Student: The target is a phage protein, with this sequence: MVKMRTFTFYDEGAEAEENKVKTVEALSFKKAVKSFQGGTKSKQVRVEWEAKKGGLYEKIQQLPYGRSKKIGR

The starting antibody Fv is: VH: EVQLVESGGGLVQPGGSLRLSCVASGLTISVGDVSWVRQAPGKGLEWVSAIDDEDDDTYYSDSVKGRFTISRDSSMNTLYLQMDSLRVEDTAVYFCARGIERRPGRYSGNGLNLDYWGQGTLVTVSS VL: QSVVTQPPSVSAAPGQKVTISCSGGSFNFEYSYVSWYQQLPGTAPKLLIYDNNKRPSGIPDRFSGSKSGTSATLDITGLQTGDEADYYCGTYDTLNDTGVFGGGTKLTVL

Predicted structure:
Amino acid sequence: MVKMRTFTFYDEGAEAEENKVKTVEALSFKKAVKSFQGGTKSKQVRVEWEAKKGGLYEKIQQLPYGRSKKIGR
Amino acid sequence: EVQLVESGGGLVQPGGSLRLSCVASGLTISVGDVSWVRQAPGKGLEWVSAIDDEDDDTYYSDSVKGRFTISRDSSMNTLYLQMDSLRVEDTAVYFCARGIERRPGRYSGNGLNLDYWGQGTLVTVSS
Amino acid sequence: QSVVTQPPSVSAAPGQKVTISCSGGSFNFEYSYVSWYQQLPGTAPKLLIYDNNKRPSGIPDRFSGSKSGTSATLDITGLQTGDEADYYCGTYDTLNDTGVFGGGTKLTVL
């Protein structure tokens, strides 16, 4: 069985207060970011999660993750 | 004694494939992120790929994405780099390197700290 | 092209101090830790500094690192002829979610 982990996204650019902190259950960091980013227009988020070995990891992630530059909508 | 030993380099034509291996001794390859770093003749270091020790997420530079595949076999204490659709610009010495285990804390996931390196294996892509 | 900038070369006499800079390009450098590597001719790189300013065991304190906002520096004091090498900064590219190295700096000890 694979185990899901909880990733907490702090999205200061979110318009509504209830969207400024969200959790995502995912199998990995990459999967968590991909799941989260469809729900935001923010260019940057802070992500926290508990490491398998203990302790809190934190990462600043620029968005959109991995997307090539395109002419916008 | 800690060693990382790369092998599998050689001469290959454009469009060909090679598989690099990196065998670790004196350390466990599954502890810490492990990376491939290459250096073209007379050029600087270029980060190529990594696999993390948390969830085996894989990461690639744009120059190799879609063509190279990193993997790790913990039972063999070995890191691999499968290189497909090789190009002349892939010609380089390929180093295997292991990262210092990431510490918890602010921005702890935003670092590159490669504390052990192999001596490299040469890949030459030429007609 | 390197997205992390270093001067291509620096030089100083034995016993002097040299400073090598490292600055980010197209990503938010201030949220990334910087590491420094020494590469002697014909050898693999060796870690000198990690997490901006920490020395691994065996690295003398005449090597020191610092980071401020958008730039980082490696200071080498008491310069020795054996320090003649290429020096690279390494960091995390927060835009592409990858490792990245600076272009490298050749240190000449006159």

Tutor: All the structures and binding outcomes here are computational predictions, and none has been measured.

Student: Numbering each chain sequentially, what does heavy-chain D57->F do?

Tutor: Predicted affinity falls. This CDR-H2 aspartate hydrogen-bonds to target S28 and the backbone of target K30, and rests against that lysine. A phenylalanine side chain cannot make those bonds, which may explain the loss, though its own placement is uncertain. The parent sequence keeps aspartate.

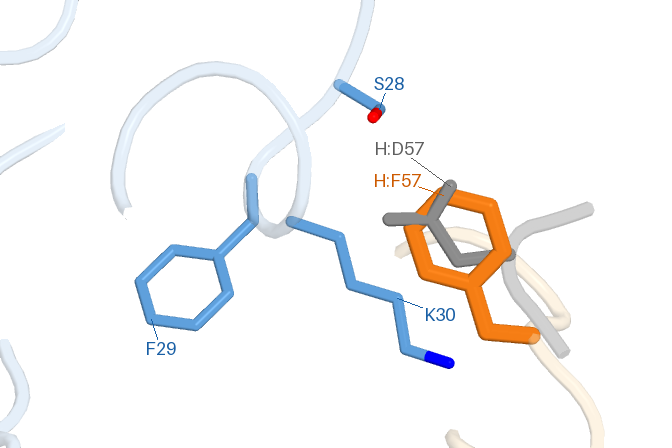
Heavy-chain D57->F is shown with the old side chain in gray, the new one in orange, and target S28, F29 and K30 in blue. Dashes in these pictures mark polar contacts in a single prediction; a bond that most other predictions lack is treated as absent in the text.

Student: What about heavy-chain R106->L, in CDR-H3?

Tutor: That gives a predicted loss, so arginine stays. Either residue only grazes target E58, but with leucine, neighboring heavy-chain Y107 and S108 lose their hydrogen bonds to it. A positive charge near this glutamate may help hold the loop in position.

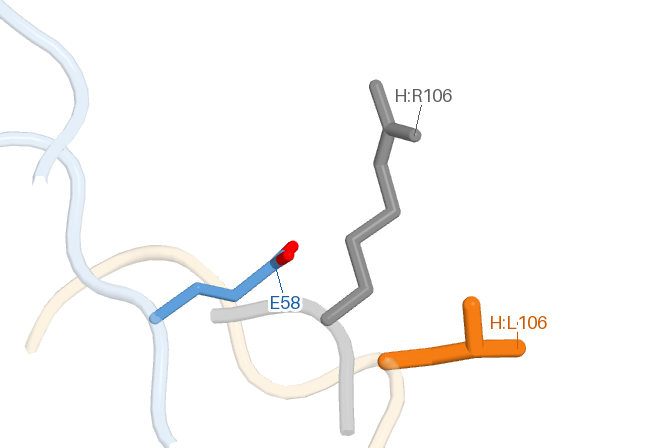
Heavy-chain R106->L is shown with target E58.

Student: And heavy-chain Y59->L?

Tutor: Predicted affinity is about the same. The CDR-H2 tyrosine lies against target K30, whereas leucine only brushes target Y65, and light-chain T94 stops packing against target Q62. Those contacts seem to matter little here, and the parent sequence stands.

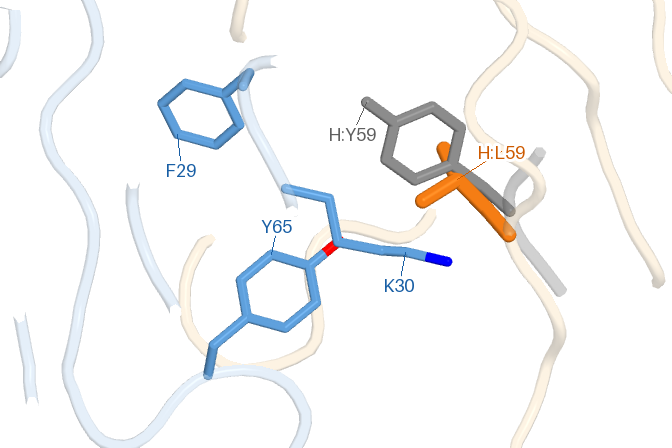
Heavy-chain Y59->L appears with target F29, K30 and Y65.

Student: How does heavy-chain G109->L fare?

Tutor: Predicted affinity rises, and this design becomes the parent sequence. The CDR-H3 glycine offers only a backbone hydrogen bond to target E58. Leucine keeps it and settles against target W49, Y57 and K59, where aromatic rings and a lysine's carbon chain suit a nonpolar partner.

Nearby, heavy-chain R106 gains a salt bridge to target E48, while heavy-chain Y107 pairs with the backbone of target L56 and meets target Y57. The closer fit apparently outweighs what is lost: the hydrogen bonds from heavy-chain D57 to target S28 and K30, and the salt bridge from heavy-chain E101 to target K53.

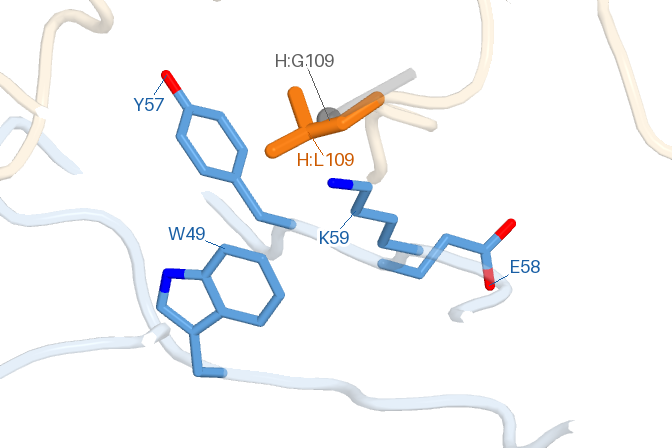
Heavy-chain G109->L is shown with target W49, Y57, E58 and K59.

Student: What happens with heavy-chain V31->D and light-chain L95->F together?

Tutor: There is a predicted gain, and both are carried forward. In CDR-H1, valine simply touches target K53, while aspartate forms a salt bridge with it. In CDR-L3, leucine packs against target Q62, which phenylalanine hardly reaches in this design. Heavy-chain D53 also gains contact with target Y57. The new charge pair is a plausible cause, but neither substitution is tested alone.

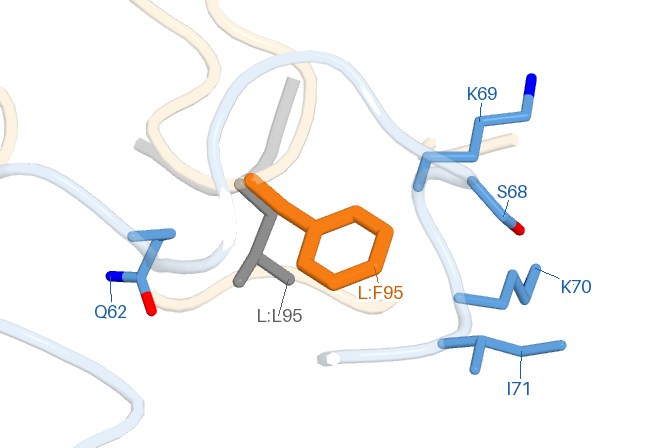
Light-chain L95->F is shown with target Q62, S68, K69, K70 and I71.

Student: What does heavy-chain G105->I do?

Tutor: It lowers predicted affinity, so glycine remains. The backbone of this CDR-H3 glycine hydrogen-bonds to the backbones of target G54 and L56, and isoleucine keeps only the bond to L56. A bulky, branched residue may restrict the shape the loop takes along the target strand.

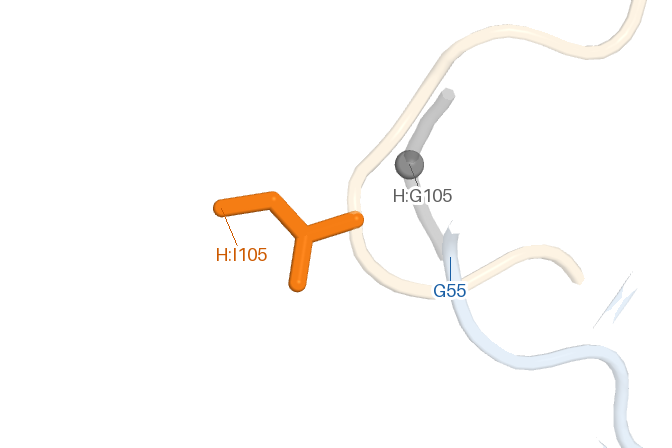
Heavy-chain G105->I appears beside target G55.

Student: And light-chain Y92->E with light-chain D97->N?

Tutor: Predicted affinity rises, and both CDR-L3 substitutions join the parent sequence. At 92, tyrosine's hydrogen bond and packing with target K59 give way to a salt bridge. At 97, asparagine drops aspartate's salt bridge to that lysine and its contact with target Y65, but keeps the hydrogen bond to target Q61.

Light-chain T94 also gains backbone hydrogen bonds to target Q61 and Q62, and packs against the latter. Moving the lysine's acidic partner may let the loop sit better, though the credit belongs to the pair.

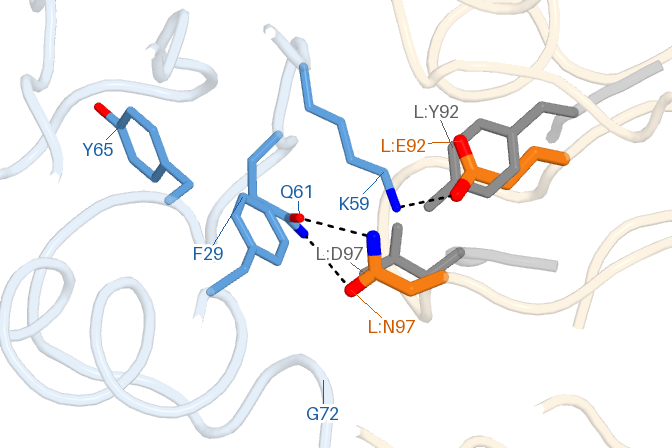
Light-chain Y92->E and D97->N are shown with target F29, K59, Q61, Y65 and G72.

Student: In the same loop, what about light-chain N96->D and T98->V?

Tutor: Predicted affinity holds level, and neither is kept. The original residues have no stable contact with the target. The new aspartate merely grazes target K69, and valine engages nothing consistently.

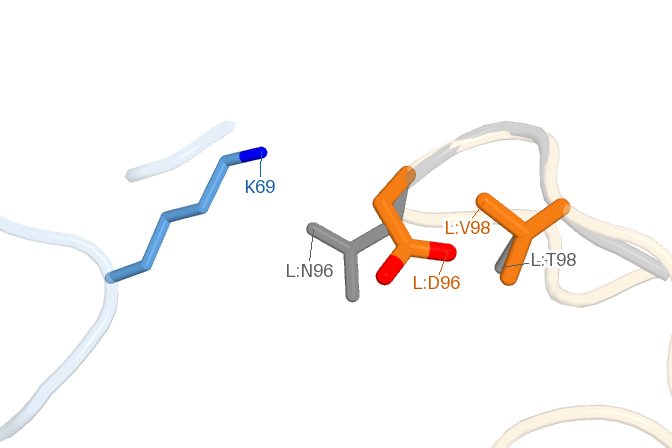
Light-chain N96->D and T98->V appear with target K69.

Student: How does heavy-chain P104->V turn out?

Tutor: There is no clear predicted change, so proline stays. Both residues rest against target K53 from CDR-H3. Heavy-chain G105 loses its backbone bond to target G54, which suggests that losing this bond is not the whole explanation for the G105->I result.

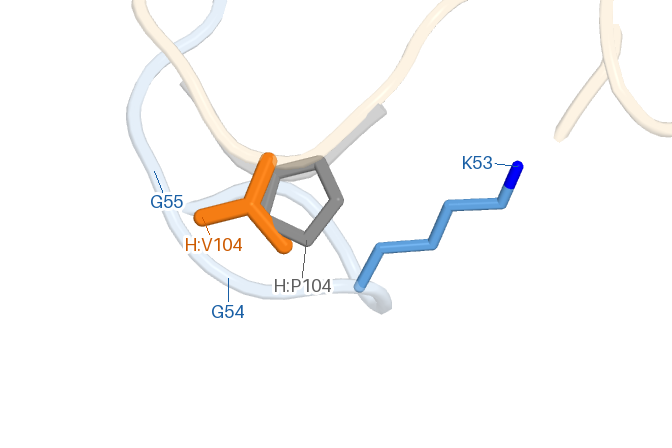
Heavy-chain P104->V is shown with target K53, G54 and G55.

Student: What if heavy-chain P104->V comes with heavy-chain V34->A?

Tutor: Predicted affinity again matches the parent sequence, which is retained. Position 34 in CDR-H1 makes no lasting target contact with either side chain. Valine at 104 now touches target G54 as well as K53, while the bond from heavy-chain G105 to target G54 is again absent.

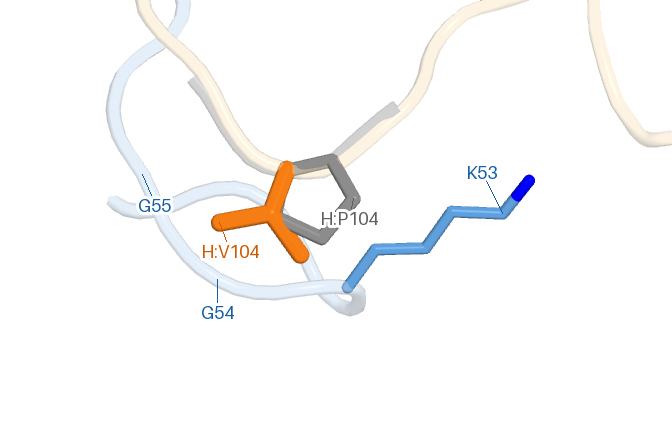
Heavy-chain P104->V in this paired design appears with target K53, G54 and G55.

Student: And heavy-chain D115->E?

Tutor: It leaves predicted affinity essentially unchanged and is not kept. The substitution lengthens an acidic CDR-H3 side chain, but neither version engages the target steadily.

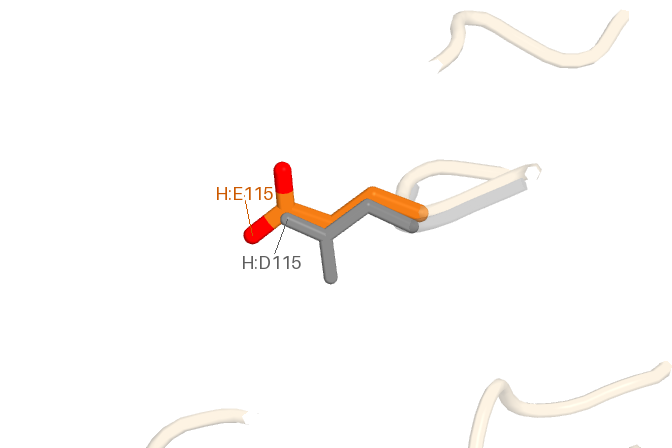
Heavy-chain D115->E is shown with no target residue close enough to draw.

Student: What about heavy-chain D115->E together with light-chain F29->M?

Tutor: There is neither a predicted gain nor a loss, so the parent sequence stands. Like heavy-chain 115, this CDR-L1 position has no consistent target contact before or after.

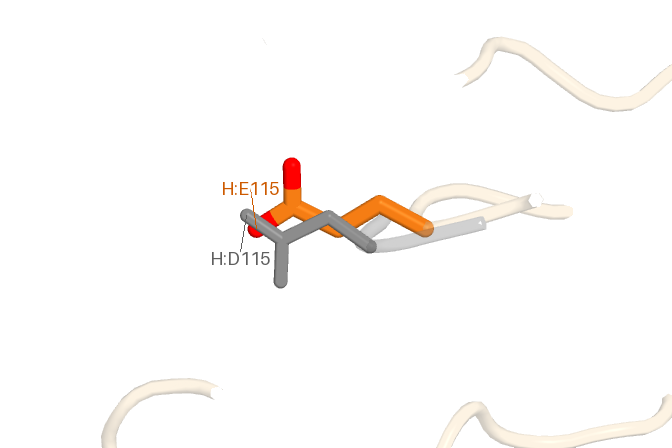
Heavy-chain D115->E in this paired design has no target residue near enough to show.

Student: What comes of heavy-chain D52->S with heavy-chain P104->V?

Tutor: Predicted affinity stays about level, and neither is adopted. Position 52 in CDR-H2 has no stable target contact either way, and 104 still lies against target K53.

Other contacts shift. Heavy-chain E54 gains a backbone hydrogen bond to target R5 and packing with target A51, and heavy-chain D55 bonds to the backbone of target F29. Meanwhile, heavy-chain D31 loses its salt bridge to target K53, and heavy-chain D53 lets go of target Y57. These changes may cancel out.

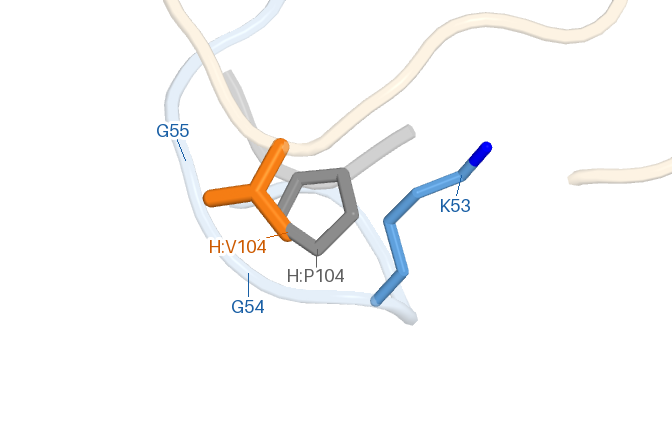
Heavy-chain P104->V is drawn beside target K53, G54 and G55.

Student: How about heavy-chain S30->K and Y107->H?

Tutor: The design is predicted to bind about as well as the parent sequence, which stays. Serine and lysine at 30, in CDR-H1, both just skim target K53, although heavy-chain D31 gains a backbone hydrogen bond to it. Histidine at 107 preserves tyrosine's backbone bonds to target L56 and E58 and its packing against target Y57, so either ring seems able to serve.

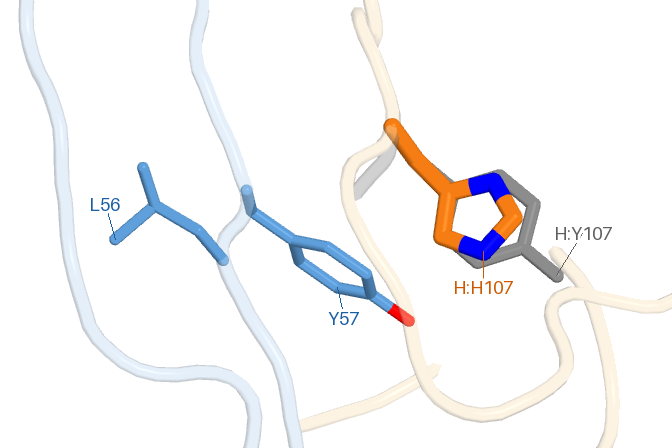
Heavy-chain Y107->H is shown with target L56 and Y57.

Student: And light-chain F27->Y with light-chain F95->G?

Tutor: Predicted affinity is much the same, so neither is carried forward. In CDR-L1, phenylalanine has no steady partner, while tyrosine meets target Q62 and R67 and hydrogen-bonds to the arginine. At 95, the parent's phenylalanine now lies against target Q62, L63 and P64. Glycine gives that up, keeps the backbone bond to target Q61 and adds one to target G66.

Light-chain N96 also gains contacts with target Y65 and G66, while light-chain T94 loses its packing against target Q62. The new contacts may offset the lost ones.

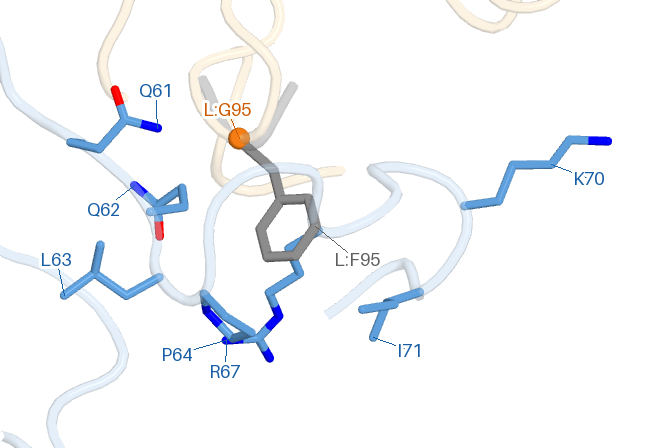
Light-chain F95->G is shown with target Q61, Q62, L63, P64, R67, K70 and I71.

Student: Which design is best overall?

Tutor: The one with heavy-chain V31->D and G109->L and light-chain Y92->E, L95->F and D97->N. It shows a large predicted gain over the start, and its interface is modelled with confidence.

Its sequence is: VH: EVQLVESGGGLVQPGGSLRLSCVASGLTISDGDVSWVRQAPGKGLEWVSAIDDEDDDTYYSDSVKGRFTISRDSSMNTLYLQMDSLRVEDTAVYFCARGIERRPGRYSLNGLNLDYWGQGTLVTVSS VL: QSVVTQPPSVSAAPGQKVTISCSGGSFNFEYSYVSWYQQLPGTAPKLLIYDNNKRPSGIPDRFSGSKSGTSATLDITGLQTGDEADYYCGTEDTFNNTGVFGGGTKLTVL

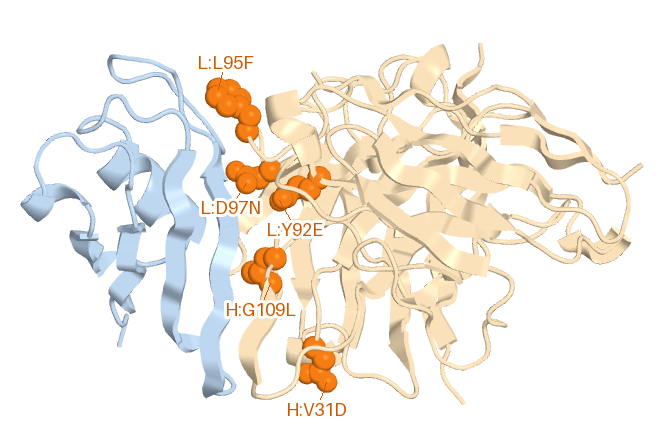
The final complex is shown with the target in pale blue, the binder in pale orange, and side chains that differ from the start as orange spheres.

Student: So what does this target want from a binder?

Tutor: The predictions favor a CDR-H3 that pairs backbone to backbone with target G54, L56 and E58, through heavy-chain 105, 107 and 109. That loop does well with glycine at 105, arginine at 106 near target E48 and E58, a ring at 107, and leucine at 109 against target W49, Y57 and K59. The leucine is the only substitution that gives a predicted gain on its own.

Around that core, they favor acids facing the target's basic residues: heavy-chain D31 at target K53, heavy-chain E54 and D55 at target R5 and K52, and light-chain E92 at target K59. Light-chain T94, F95 and N97 add hydrogen bonds and packing along target Q61 to P64. The support here comes from modelled contacts and paired substitutions, so individual contributions are less certain.

The predictions argue against putting hydrophobic bulk in place of heavy-chain D57, G105 or R106. Substitutions at positions without steady target contact, such as heavy-chain 34 and 115 or light-chain 29 and 98, bring no predicted benefit.